The target is a flavin reductase from Actinoplanes, possibly a single domain of it: MTDPLAAGAAHQPDPATYACLACTLPWPCTPARDYLVASTPDRVQLAMRMWDELEKVAGLDGQHPADLFDRFLRWMR

The starting binder is a nanobody of 115 residues: QLQLVESGGGLVQAGGSMRLSCAASRNIADDMLGWHRQAPGKQRELVAKILYETTDYADSVKGRFTISRDNTKNTVYLQMNSLKVEDTAVYYCAAHDFIEGRIYWGQGTQVTVSS

The site is a helical surface of the target, with hydrophobic Val44, Ala47, Met48, Trp51, Phe69 and Leu73 alongside acidic Asp52 and Glu55. The nanobody meets it with all three binding loops (CDR1, CDR2 and CDR3) and with framework residues. Numbering is sequential along each chain and follows no antibody scheme. All structures and binding effects described here are computed, not measured.

## Step 1: Gly101 to Ala

Binder Gly101, in CDR3, only grazes target Phe69 and Arg74. Under the swap to Ala, predicted affinity moves downward. The variant has no reliable pose, so contacts cannot explain the loss, though the loop may need glycine's backbone freedom. The starting design is kept.

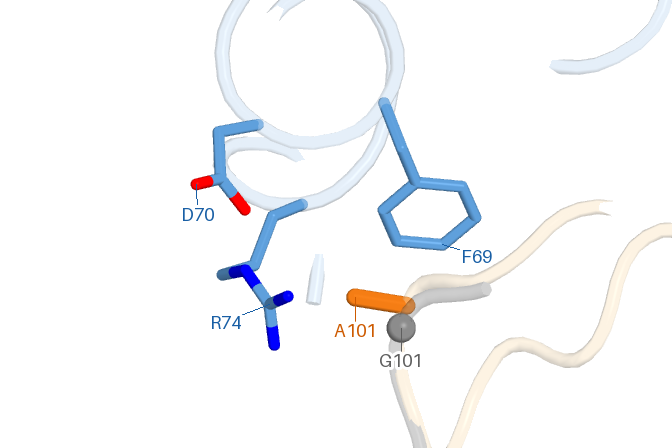
Gly101 to Ala, overlaid on the earlier design's pose, with the old side chain in gray, the new one in orange, and target Phe69, Asp70 and Arg74 in blue. The close-ups each come from a single predicted structure, whose polar contacts are dashed; the text counts only contacts that most of the models share.

## Step 2: Tyr52 to Trp

In CDR2, binder Tyr52 rests against target Val44. The swap to Trp is predicted to weaken affinity for the target. The complex cannot be modelled with confidence, but the larger ring may be hard to accommodate. Tyr52 stays.

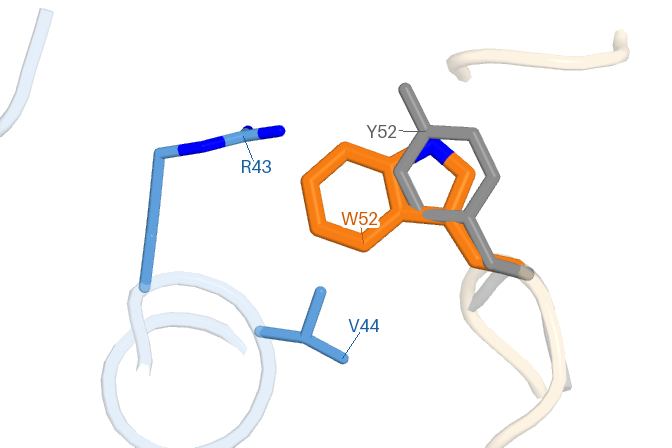
Tyr52 to Trp, overlaid on the earlier pose, with target Arg43 and Val44.

## Step 3: Leu51 to Asp

Binder Leu51, also in CDR2, lies against target Val44 and Met48. With Asp in its place, binding is expected to be reduced. No dependable pose emerges. A likely cause is the cost of stripping water from a carboxylate beside two nonpolar side chains, and the swap is dropped.

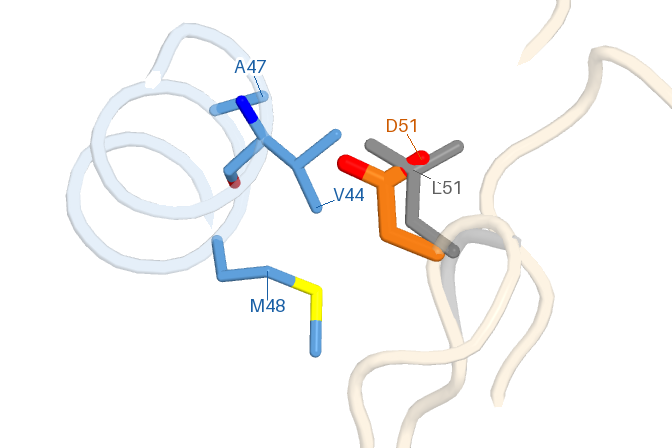
Leu51 to Asp, overlaid on the earlier pose, with target Val44, Ala47 and Met48.

## Step 4: Lys49 to Ile

Binder Lys49, in CDR2, contacts target Met48 and Trp51 and forms a salt bridge with target Asp52. Under the swap to Ile, computed affinity falls. The new contacts are uncertain, but an uncharged side chain cannot keep the salt bridge, which probably contributes. Lys49 is retained.

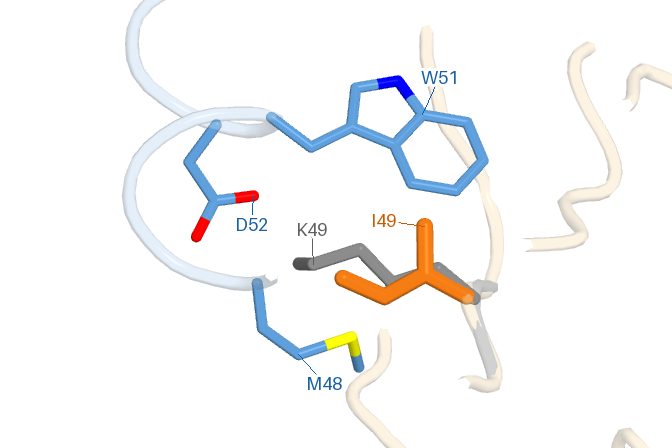
Lys49 to Ile, overlaid on the earlier pose, with target Met48, Trp51 and Asp52.

## Step 5: Gly101 to Arg

A long, positive side chain replaces binder Gly101, which lightly touches target Phe69 and Arg74. This swap weakens predicted affinity and is not kept. The binder cannot be placed reliably. Repulsion from target Arg74 is possible, but neutral Ala also does worse, which suggests that losing glycine is itself costly.

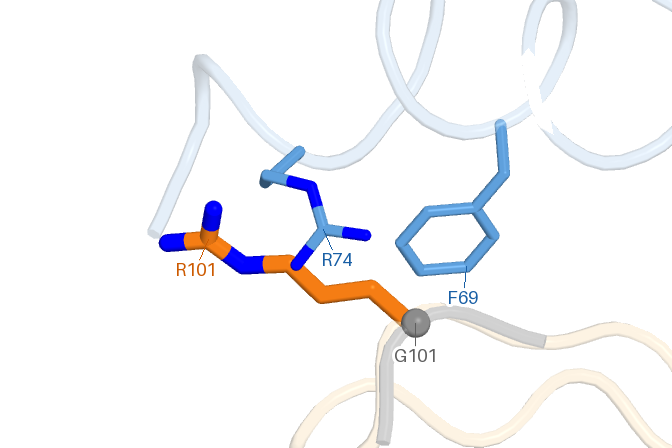
Gly101 to Arg, overlaid on the earlier pose, with target Phe69 and Arg74.

## Step 6: Lys49 to Leu

Leu replaces binder Lys49, which lies along target Met48 and Trp51 and pairs with target Asp52. With this swap applied, modelled binding is reduced, and Lys49 stays. The pose is unresolved. Since Ile and Leu both fall short, hydrocarbon alone seems a poor substitute for a chain with a charged tip.

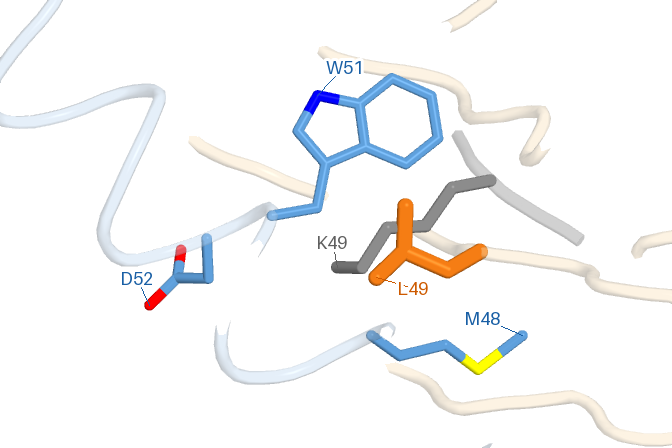
Lys49 to Leu, with target Met48, Trp51 and Asp52.

## Step 7: Gly34 to Trp

Binder Gly34, in CDR1, makes only marginal contact with target Trp51. Under the swap to Trp, predicted affinity declines. There is no trustworthy pose to inspect, but glycine may leave room for the target's ring that a second indole would take away. Gly34 is kept.

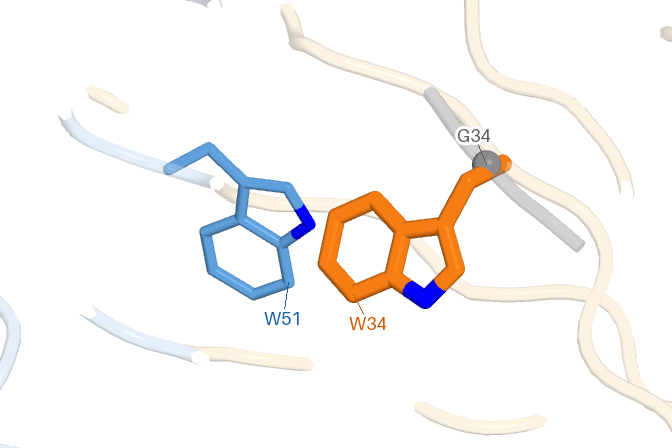
Gly34 to Trp, with target Trp51.

## Step 8: Asp31 to Ser

Binder Asp31, in CDR1, has no consistent contact with the target. The swap to Ser is computed to weaken affinity and is discarded. The variant's placement is uncertain, and contacts do not explain the result.

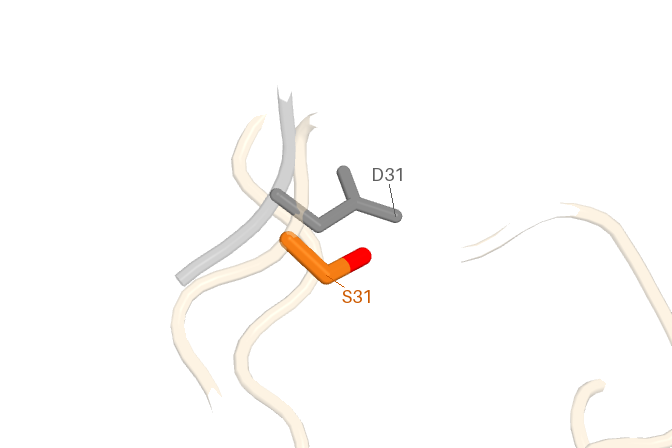
Asp31 to Ser, with no target residue near enough to be drawn.

## Step 9: Leu51 to Phe

An aromatic ring replaces binder Leu51, which sits against target Val44 and Met48. With this swap applied, predicted binding is enhanced. Phe51 keeps both contacts and adds target Ala47, while binder framework Arg44 gains a salt bridge with target Glu55. The ring probably covers the nonpolar patch more fully, and the new bridge may also help. This variant becomes the best design so far.

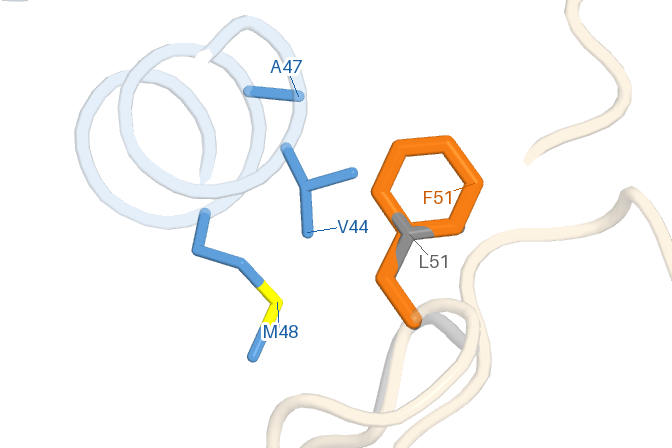
Leu51 to Phe, with target Val44, Ala47 and Met48.

## Step 10: Tyr52 to Arg

In the best design so far, binder Tyr52 only brushes target Val44. Under the swap to Arg, computed affinity hardly moves. Arg52 settles against that valine, presumably through its hydrocarbon stem, but the closer contact brings no clear benefit. Tyr52 is carried forward.

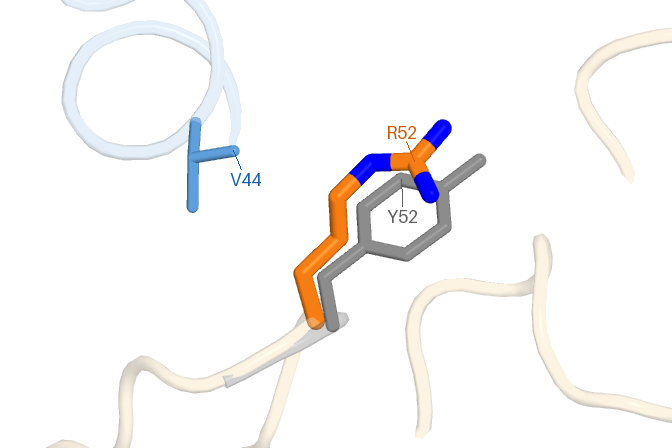
Tyr52 to Arg, with target Val44.

## Step 11: Arg102 to Glu

This swap reverses the charge of binder Arg102, a CDR3 residue in faint contact with target Phe69. It improves predicted affinity for the target. Glu102 has no lasting target contact, so direct interactions do not explain the gain; longer-range electrostatics or a change in loop shape may be involved. The best design so far now carries Phe51 and Glu102.

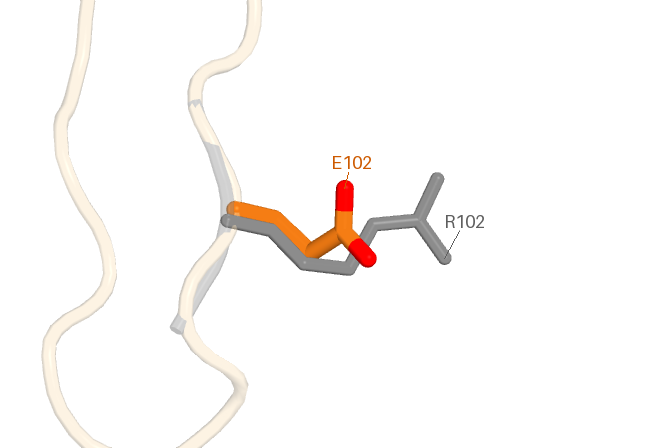
Arg102 to Glu, with no target residue close enough to appear.

## Step 12: Gly34 to Arg

Arg replaces binder Gly34, which just reaches target Trp51. With this swap applied, modelled binding is greatly reduced, and Gly34 stays. No credible pose is found. Although target Asp52 and Glu55 offer opposite charges nearby, lack of room probably outweighs any attraction.

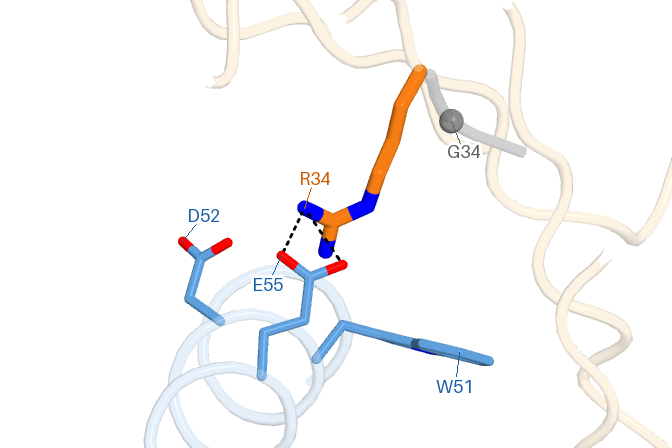
Gly34 to Arg, with target Trp51, Asp52 and Glu55.

## Step 13: Phe51 to Leu

Binder Phe51, which covers target Val44, Ala47 and Met48, returns to Leu, now with binder Glu102 present. Under this swap, predicted affinity moves downward. Leu51 holds only the Val44 contact. This agrees with step 9 and supports the inference that the broader ring suits the patch, so Phe51 is retained.

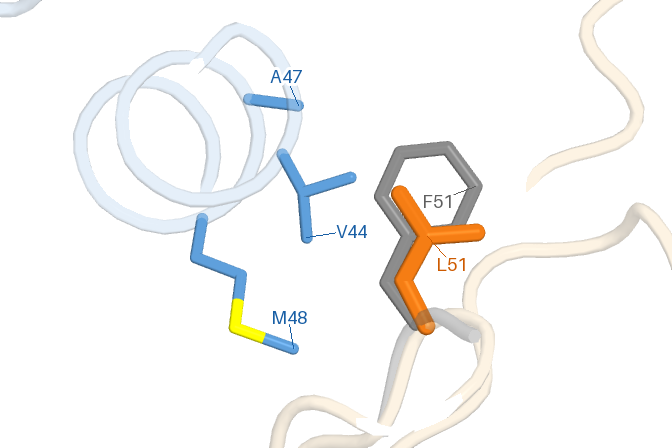
Phe51 to Leu, with target Val44, Ala47 and Met48.

## Step 14: Met32 to Phe

Binder Met32, in CDR1, nestles among target Ala47, Met48, Trp51 and Leu73. The swap to Phe sharply weakens computed affinity. The variant cannot be positioned with confidence. Both residues are hydrophobic, so shape is the likely issue: methionine can bend into a space that may exclude a rigid ring. Met32 stays.

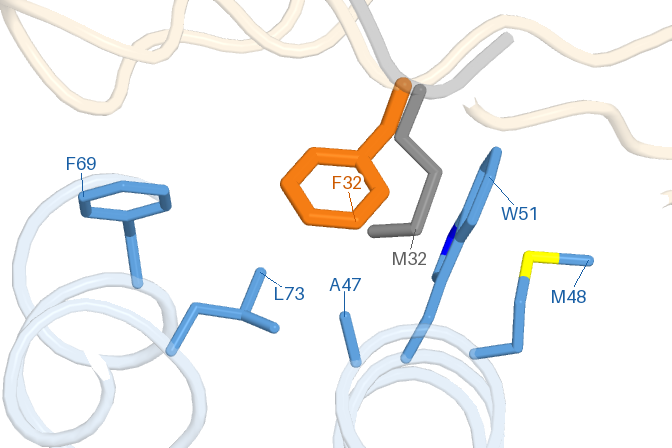
Met32 to Phe, with target Ala47, Met48, Trp51, Phe69 and Leu73.

## Step 15: Ala94 to Met

Binder Ala94, at the base of CDR3, skims target Trp51. With Met in its place, binding is predicted to be reduced. Met94 presses against that tryptophan, but binder His36 stops packing against it, and binder Met32 loses target Ala47 and Met48. The longer side chain appears to gain its contact at its neighbours' expense. Ala94 is kept.

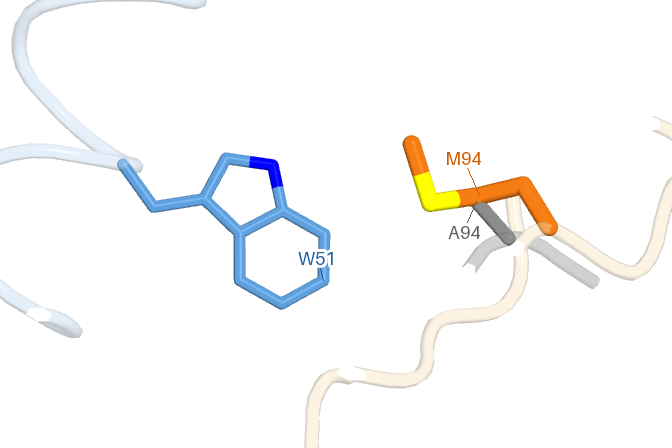
Ala94 to Met, with target Trp51.

## Step 16: Gly101 to Tyr

Tyr replaces binder Gly101, at the fringe of target Phe69 and Arg74. Under this swap, predicted affinity drops steeply. Tyr101 makes fuller contact with both, and binder Ile103 gains target Phe69, while binder Thr54 loses target Val44. These changes do not readily explain so large a loss. With Ala and Arg also worse, the loop plausibly depends on glycine, which stays.

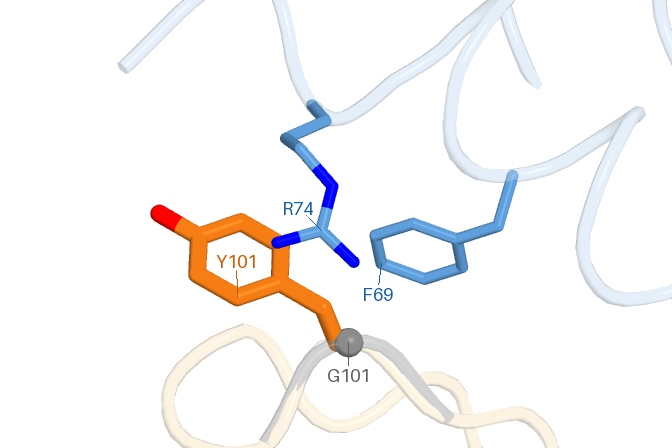
Gly101 to Tyr, with target Phe69 and Arg74.

## Step 17: Gly34 to Tyr

Binder Gly34, in slight contact with target Trp51, becomes Tyr. The swap is predicted to weaken affinity severely and is dropped. No reliable pose results. Trp, Arg and Tyr differ in chemistry but are all large, which points to crowding as the shared problem.

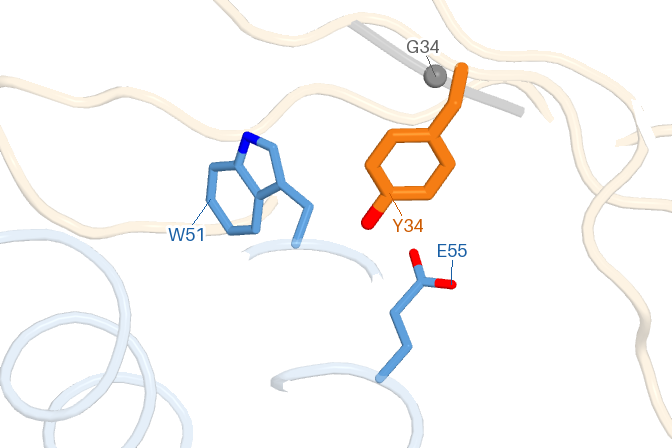
Gly34 to Tyr, with target Trp51 and Glu55.

## Step 18: His96 to Ile

Binder His96, in CDR3, lies against target Trp51 and Leu73 and forms a hydrogen bond with the tryptophan. With the swap to Ile applied, computed binding is enhanced. Ile96 gives up the hydrogen bond but touches both residues and adds target Phe69. Elsewhere, binder Met32 loses target Leu73, and binder Phe51 loses target Met48. A nonpolar side chain seems to suit this hydrophobic cluster well enough to offset the losses. Ile96 joins the best design so far.

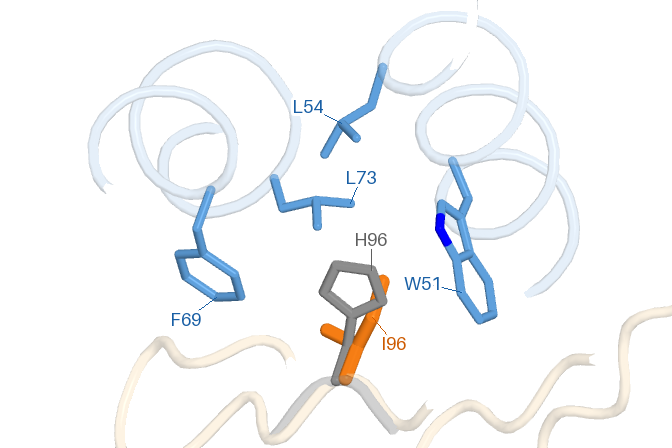
His96 to Ile, with target Trp51, Leu54, Phe69 and Leu73.

## Step 19: Thr54 to Ile

Binder Thr54, in CDR2, contacts target Val44 and Met48. Under the swap to Ile, predicted affinity is essentially unchanged. Ile54 touches the same two residues, suggesting that either branched side chain supplies the packing available here. Thr54 is retained.

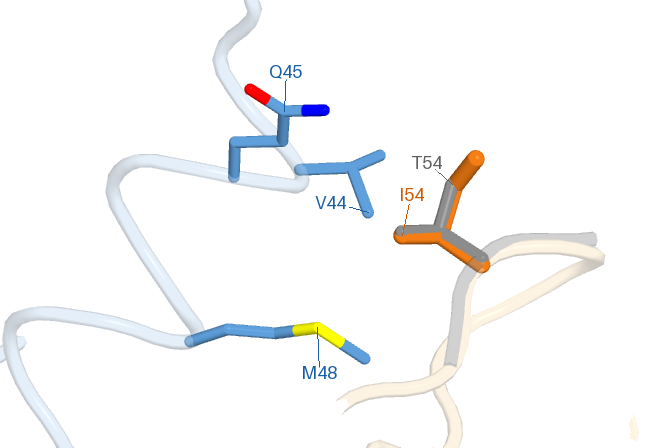
Thr54 to Ile, with target Val44, Gln45 and Met48.

## The final design

The best design overall has this sequence: QLQLVESGGGLVQAGGSMRLSCAASRNIADDMLGWHRQAPGKQRELVAKIFYETTDYADSVKGRFTISRDNTKNTVYLQMNSLKVEDTAVYYCAAIDFIEGEIYWGQGTQVTVSS

It combines Leu51 to Phe, Arg102 to Glu and His96 to Ile. It is predicted to bind far better than the starting design, with moderate confidence in the modelled interface.

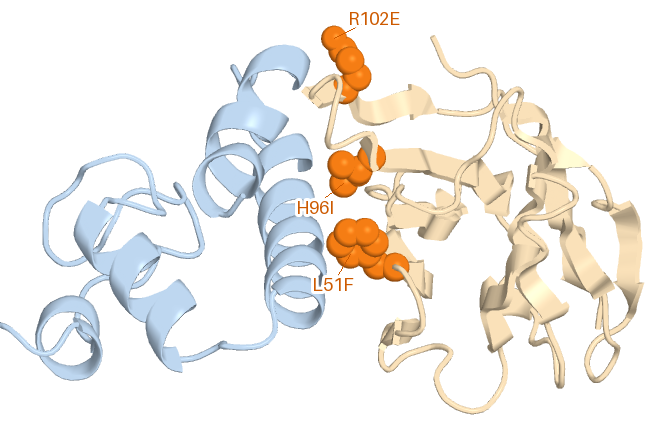
The whole final complex, with the target in pale blue, the binder in pale orange, and the side chains that differ from the start as orange spheres.

## What the target wants from a binder

The predictions favor well-fitted nonpolar side chains around target Trp51 and the patches on either side. Near target Val44 and Ala47, binder position 51 prefers Phe to Leu, and Leu to Asp. Toward target Phe69 and Leu73, binder position 96 prefers Ile to His, and binder Phe98 adds further packing. Between these patches, binder position 32 does far better with flexible Met than with Phe.

The target's acidic residues are met by positive or polar partners. Binder Lys49, paired with target Asp52, is favored over Ile or Leu. Binder Arg44 and His36 engage target Glu55, and binder Leu46 lies against target Trp51 and Glu55, although these framework positions, like Phe98, are not varied. Binder position 102 prefers Glu to Arg despite lacking a steady contact, while Arg at 52 and Ile at 54 make little difference.

The predictions argue against large side chains at binder position 34 and Met at 94, both beside target Trp51, and favor keeping binder Gly101 and Asp31. A residue with little target contact is not necessarily free to change, and added bulk can cost more in existing fit than it gains in new contact.